# Reshaping a minibinder against TrbA

The target, conjugal transfer protein TrbA from Pasteurellaceae: MPYQELIACNVYAIMQSKNISQNALASKMGVSKSTLSLFMNCKTSPRLEFLSKLAFALDTPLSNLFLPQNLDKQAKYYYINLLANKDTTPETNKTTVIIDLTPEQIRKLQTII

The starting binder, 67 residues long: SPDHETYTVVIEIYLNKKGEVVLRVFEFDGNTLTLIAIGVFPEAKSPEEAVEIIKELFPDADFEVIQ

Folding the sequences together gives this model.
């Protein structure tokens, strides 16, 4: 389970649903904008107390941040981007396509490469 | 029917050291990415051209590009 990406995605989804900006969240937590930004991009190893402050500032149980959720399209793309950037991909200049395909179309895609 | 069911696919497109367009294809299950194919895509001369070719191959598919 990619918990850090899952937590960041759940935070993103809650911020969207409650219309909370990243700047406002950082201010409410008493942390810098840079600290929160690094967390949201999965560039840090947050301690439990950071996650506790985060959950409190979002007015959500800490446990909800660890649970898979039904994501809307925007949050789903945010999560996919985190997973793709975390993975062993060495390239810094890449284009990522997200596309919904049938099994037949997937087989066709696999055939052309 | 199963044949009409769609799955989210993530395609990373980049240039290798030889200047060839490579596709890394993943299936997204709602939680993780699983690599299902990787290869050179010789029909495309650039990542931008590869995106256009993919759009042409699957014109009715729900499609999003991230850079």
């Amino acid at each position: 389970m990619p918990y850090q990406e899952l937590i960041a995605c759940n935070v993103y989804a809650i911020m969207q649903s409650k219309n909370i900006s990243q700047n406002a969240l950082a201010s409410k937590m008493g942390v810098s904008k840079s600290t929160l930004s690094l967390f949201m991009n999965c560039k840090t190893s947050p301690r439990l107390e950071f996650l506790s402050k985060l959950a409190f500032a979002l007015d959500t149980p800490l446990s909800n941040l660890f649970l898979p959720q039904n994501l809307d399209k925007q949050a789903k793309y945010y999560y996919i981007n985190l997973l793709a950037n975390k993975d062993t991909t060495p390239e810094t200049n890449k284009t990522t396509v997200i596309i919904d395909l049938t099994p037949e179309q997937i087989r066709k895609l696999q055939t052309i490469i | 029917s199963p044949d009409h069911e769609t799955y989210t696919v993530v395609i990373e497109i980049y240039l290798n050291k030889k200047g060839e367009v490579v596709l890394r294809v993943f299936e997204f299950d709602g939680n993780t990415l699983t690599l299902i194919a990787i290869g050179v895509f010789p029909e495309a001369k650039s990542p931008e051209e590869a995106v256009e070719i993919i759009k042409e191959l699957f014109p009715d598919a729900d499609f999003e590009v991230i850079q």

The site centers on a target strand, Thr95 to Leu101, which pairs with the binder's first and fourth strands. Target helices carrying Tyr79 and Ile80 on one side, and Ile106 and Leu109 on the other, flank it. Nothing here is measured: all structures and effects on binding are model predictions. Each variant mutates the current lead, initially the starting binder, and is compared with it.

## 1. E12D

What does shortening an acid in the first strand do? E12D ranks about level with the start, which stays the lead. Like Glu12, Asp12 forms a salt bridge with target Lys94, and it adds a hydrogen bond to target Thr96. Binder Asp62 meanwhile loses its salt bridge to target Lys73, so gains and losses may cancel.

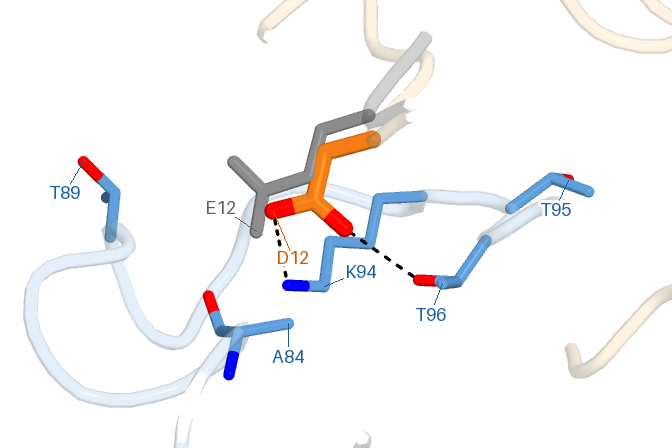
E12D near target Lys94 and Thr96, with the old side chain gray, the new one orange and target residues blue. The close-ups each come from a single predicted structure, whose polar contacts are dashed; the text counts only contacts that most of the models share.

## 2. N31S/F58M

How do two loop mutations, N31S/F58M, fare together? The score hardly moves, and neither is kept. Ser31 loses the asparagine's side-chain hydrogen bond to target Tyr79 but retains the backbone one. Flexible Met58 covers the same target patch as phenylalanine (Ile99, Leu101, Gln105, Leu109) and also reaches Lys108, suggesting that an aromatic ring is optional here.

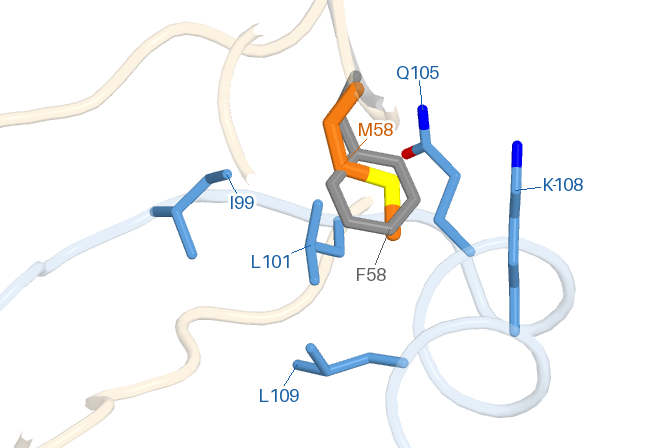
F58M among target Ile99, Leu101, Gln105, Lys108 and Leu109.

## 3. V9A/L15K

What follows from V9A/L15K, both in the first strand? The computed effect is neutral, so the lead stands. Ala9 gives up valine's contacts with target Leu101 and Ile106 but stays backbone-paired with Ile99, which may be what matters more. Leu15 only grazes target Glu91, and Lys15 finds no lasting partner.

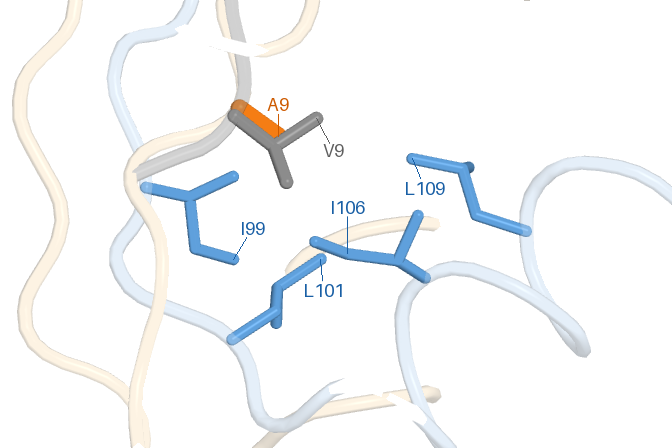
V9A beside target Ile99, Leu101, Ile106 and Leu109.

## 4. N31D/F41L

Does N31D/F41L, changing two loops, shift the ranking? It ranks better and becomes the current lead. Asp31 keeps the backbone hydrogen bond to target Tyr79 but loses the side-chain bond and the contact with target Met1. Leu41 rests against target Ile112 and Ile113, as phenylalanine does. These contacts do not explain the gain, and neither mutation can be credited alone.

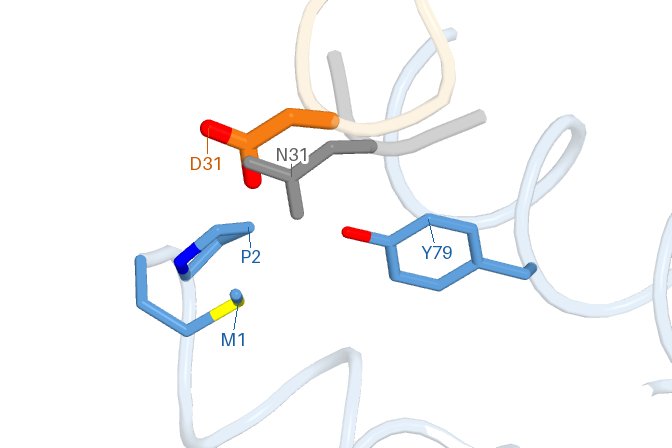
N31D near target Met1, Pro2 and Tyr79.

## 5. E12N/D31Y

What happens when E12N/D31Y removes two negative charges? The pair is computed to be favorable, and both mutations are carried forward. In the first strand, Asn12 trades glutamate's contacts with target Thr88 and Lys94, salt bridge included, for hydrogen bonds to target Asn85 and Thr96. In the loop, Tyr31 lies against target Met1 and Pro68 while keeping the backbone bond to Tyr79. Either change could be responsible.

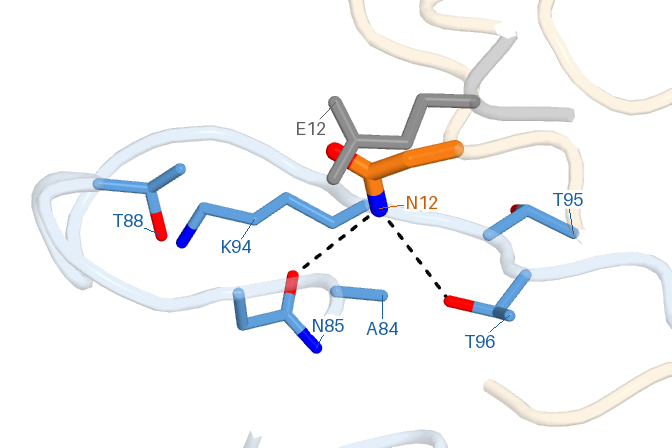
E12N among target Asn85, Thr88, Lys94 and Thr96.

## 6. D62F/I66L

How does D62F/I66L, in and just before the fourth strand, compare? It ties with the lead and is set aside. Phe62 replaces a like-charge approach to target Asp100 with close packing. Leu66 adds target Thr96 and Ile98 to isoleucine's contacts with Tyr77 and Asn81. Both keep their backbone pairing, and the seemingly better side-chain fit brings no clear return.

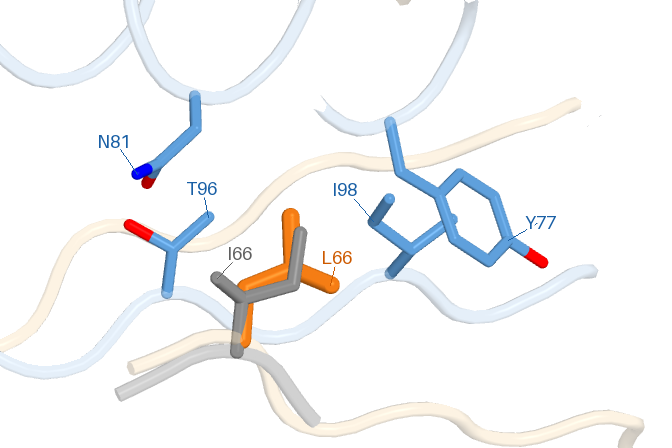
I66L beside target Tyr77, Asn81, Thr96 and Ile98.

## 7. A37P/I54M

What comes of A37P/I54M, in the third strand and the helix? The ranking is essentially unchanged, as is the lead. Both original residues only brush the target, whereas Pro37 meets target Ile113 and Met54 reaches Val97. Binder Val9 and Ile11 lose hydrophobic contacts with target Ile99 and Leu109, respectively, perhaps offsetting those additions.

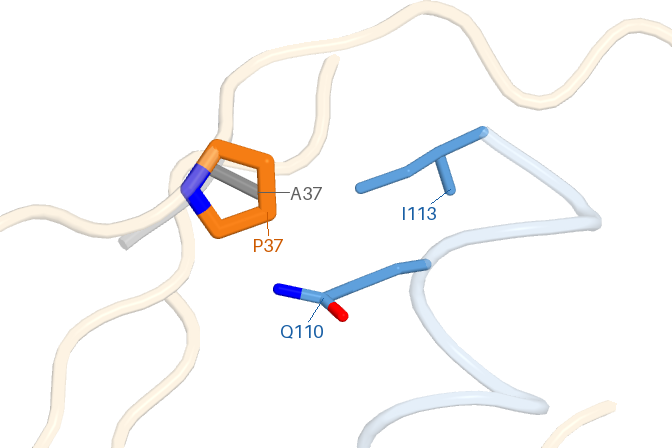
A37P near target Gln110 and Ile113.

## 8. H4N/E5K

Does H4N/E5K in the binder's N-terminal loop matter? It makes no real difference by the score and is not adopted. Before and after, both positions merely skim the target around Thr102. Even a charge reversal probably counts for little at such a loose edge.

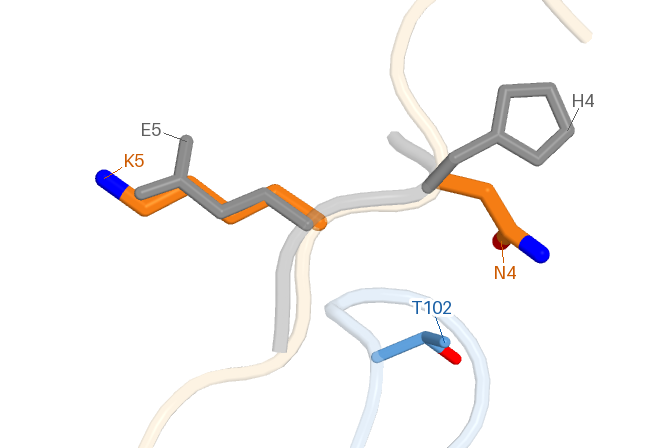
H4N and E5K near target Thr102.

## 9. N12E

What does N12E, restoring the first strand's glutamate, do on its own? It is inferior by the score, so Asn12 stays. Glu12 regains the salt bridge to target Lys94 and contact with Thr88, but forfeits the hydrogen bonds to target Asn85 and Thr96. Binder Val9, Ile66 and Gln67 also shed contacts. A compact, uncharged side chain seems to suit this spot more, perhaps because a charge is costly to shield from water.

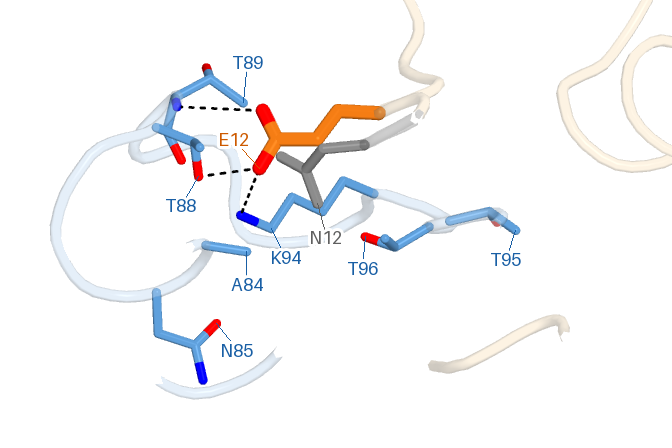
N12E among target Asn85, Thr88, Lys94 and Thr96.

## 10. F26Y

What is the effect of adding a hydroxyl in the second strand with F26Y? This variant ranks better and takes over as the current lead. Phe26 is only in glancing contact with target Ala84, while Tyr26 sits against target Asp87 and hydrogen-bonds to it. A hydroxyl is a good donor for a carboxylate, which plausibly explains the gain. Binder Asn12 also switches a hydrogen bond from target Asn85 to the Ala84 backbone.

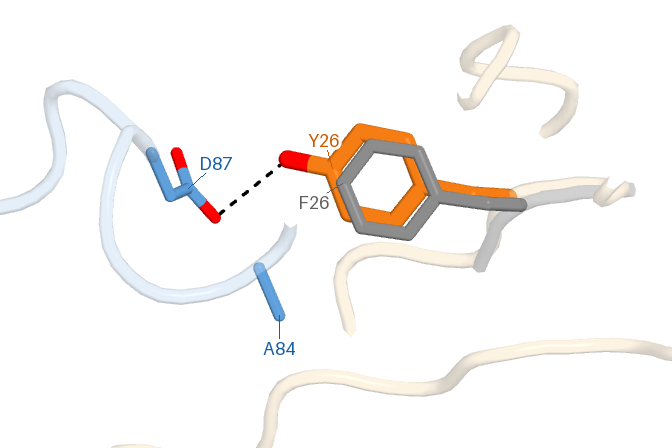
F26Y beside target Ala84 and Asp87.

## 11. N12T

How does threonine fare in the first strand, with N12T? It comes out about even, and the lead keeps Asn12. Thr12 still touches target Lys94 but lacks asparagine's hydrogen bonds to target Ala84, Asp87 and Thr96. Those bonds thus look dispensable, and asparagine's advantage over glutamate may lie in being small and neutral.

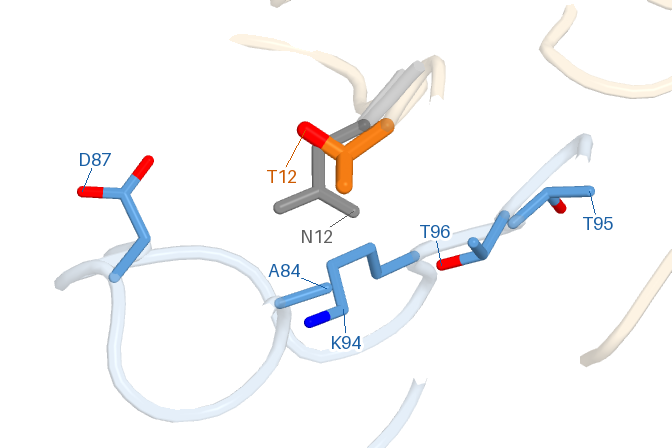
N12T among target Ala84, Asp87, Lys94 and Thr96.

## 12. G30Y/E64Q

Where does G30Y/E64Q, changing a loop and the fourth strand, land? It is computed to be unfavorable and is dropped. Gln64 preserves glutamate's contact with target Tyr77 and backbone pairing with Ile98. Gly30 lightly touches target Tyr79, whereas Tyr30 reaches Pro68, and binder Tyr31 gains target Leu6, Gln69 and Leu71. However, binder Phe28 loses target Leu83, and binder Leu33 and Asn12 lose target Ala84. The loop rearrangement is the likelier cause, though the pair cannot establish that.

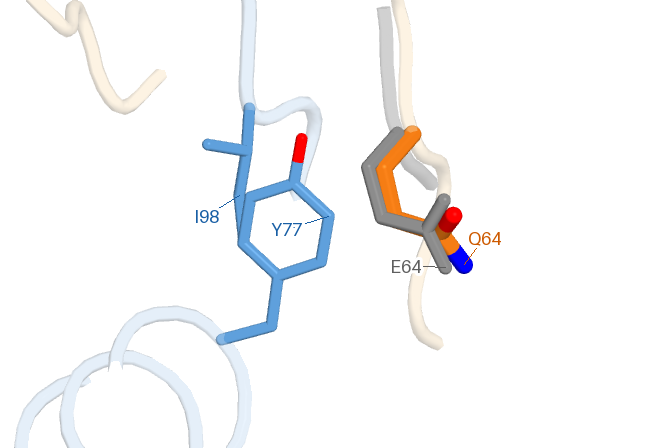
E64Q beside target Tyr77 and Ile98.

## 13. D3E/T6A

What does D3E/T6A change in the N-terminal loop? Its rank is much the same, leaving the lead in place. Asp3 has no stable partner, while the longer Glu3 forms a salt bridge with target Arg107. Ala6 keeps threonine's contact with target Asp100 but loses Leu101. The peripheral salt bridge may be worth little, or be offset by that loss.

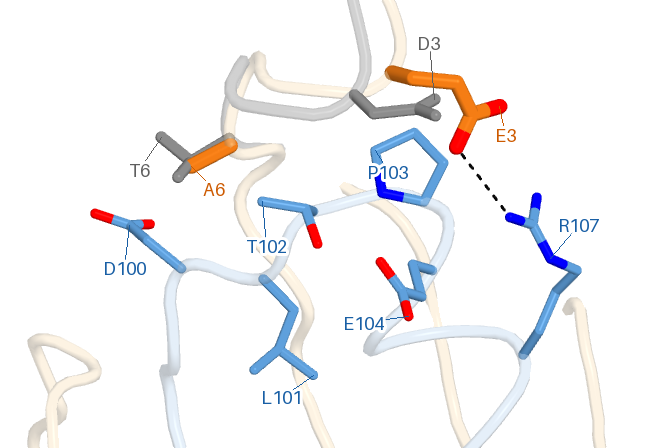
D3E and T6A near target Asp100, Leu101 and Arg107.

## 14. Y31M/V51A

How does Y31M/V51A, in a loop and the helix, compare? The computed result is a draw, and neither mutation is retained. Met31 reproduces tyrosine's contact with target Met1 and its backbone bond to Tyr79, so the ring appears unnecessary. Position 51 stays at the fringe of target Thr95 and Val97 with either side chain.

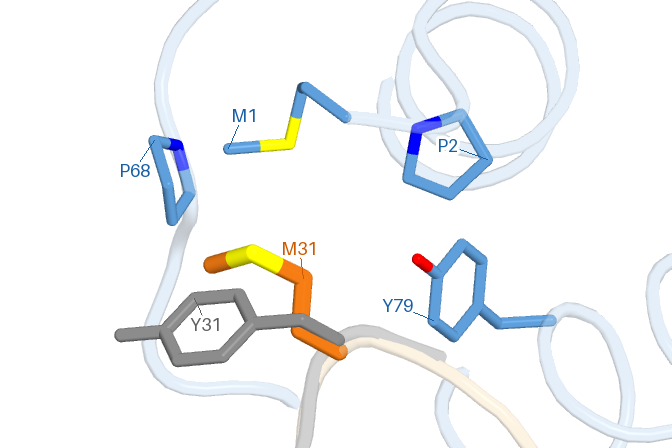
Y31M near target Met1, Pro68 and Tyr79.

## 15. G30Y

What does the loop mutation G30Y do without E64Q? It ranks worse, so Gly30 stays. Tyr30 again reaches target Pro68 and binder Tyr31 gains the same partners, while binder Phe28, Leu33 and Asn12 suffer the same losses at target Leu83 and Ala84. G30Y alone is therefore enough to lower the rank. Glycine may permit a turn that keeps its neighbors seated on the target helix.

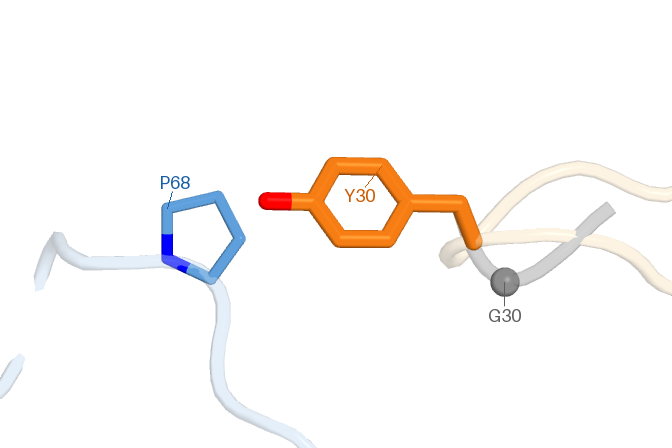
G30Y beside target Pro68.

## 16. P2T/L23D

What results from P2T/L23D, at the N-terminus and in the second strand? The score is roughly unchanged, and the lead stands. Position 2 has no persistent target contact either way. Asp23 abandons leucine's hydrophobic contact with target Ile113, and binder Ile11, Val25 and Leu41 lose contacts too. New ones, from binder Val40 to target Leu109 and binder Ile54 to target Val97, may compensate.

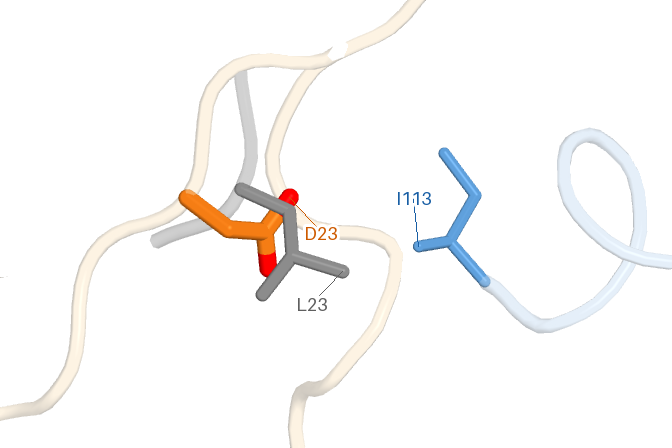
L23D near target Ile113.

## 17. E5P/P47I

Does adding one proline and removing another, E5P/P47I, alter the picture? The variant ranks alongside the lead and does not replace it. In the N-terminal loop, Pro5 stays as marginal to target Leu101, Thr102 and Pro103 as glutamate. In the helix, Ile47 firms up proline's faint contact with target Thr95, apparently too small an addition to register.

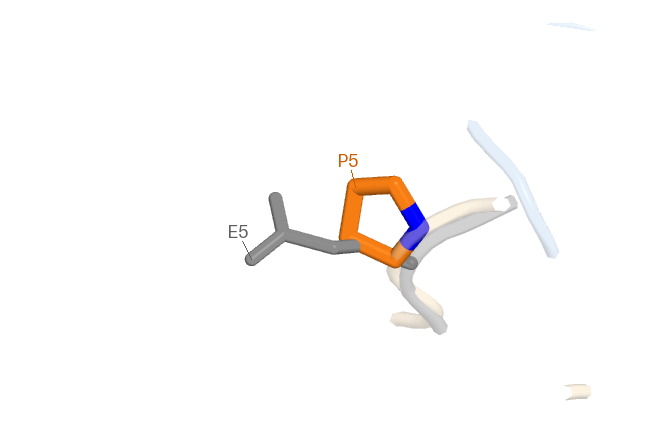
E5P, with no target residue close enough to be drawn.

## What this target wants

The best design is variant 10, which carries E12N/F26Y/N31Y/F41L relative to the start. It ranks far better than the start, and its predicted interface is confident.

Its sequence: SPDHETYTVVINIYLNKKGEVVLRVYEFDGYTLTLIAIGVLPEAKSPEEAVEIIKELFPDADFEVIQ

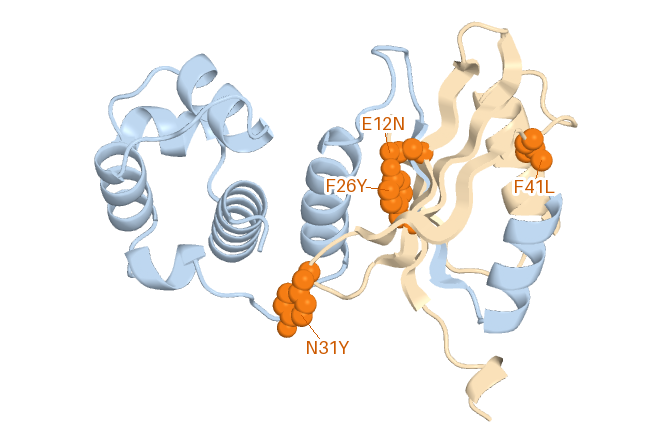
The final complex, with the target pale blue, the binder pale orange and side chains that differ from the start as orange spheres.

The modeled interface rests on backbone pairing: binder residues 7, 9, 11, 13, 62, 64 and 66 hydrogen-bond along the target's Thr95 to Leu101 strand. Hydrophobic side chains fill in around it. Binder Val10, Phe28 and Leu33 cover the target helix around Ile80 and Leu83, while binder Ile11, Val25, Leu41, Phe58 and Phe63 meet target Val97, Ile99 and the helix end from Leu109 to Ile113. Of these hydrophobic positions, only 41 and 58 are varied, and both accept nonaromatic side chains.

The predictions favor tyrosine at binder position 26, donating a hydrogen bond to target Asp87, and a small, neutral, polar residue such as asparagine or threonine at 12. Position 31 keeps its backbone bond to target Tyr79 with every residue tried, and tyrosine or methionine serves there. Leucine at 41 belongs to a favorable pair, although its own contribution is unknown.

They disfavor glutamate at 12, despite its salt bridge, and tyrosine in place of Gly30, where new loop contacts come at the expense of those with target Leu83 and Ala84. Changes to the binder's N-terminal loop, and extra contacts at the margins, bring little predicted benefit.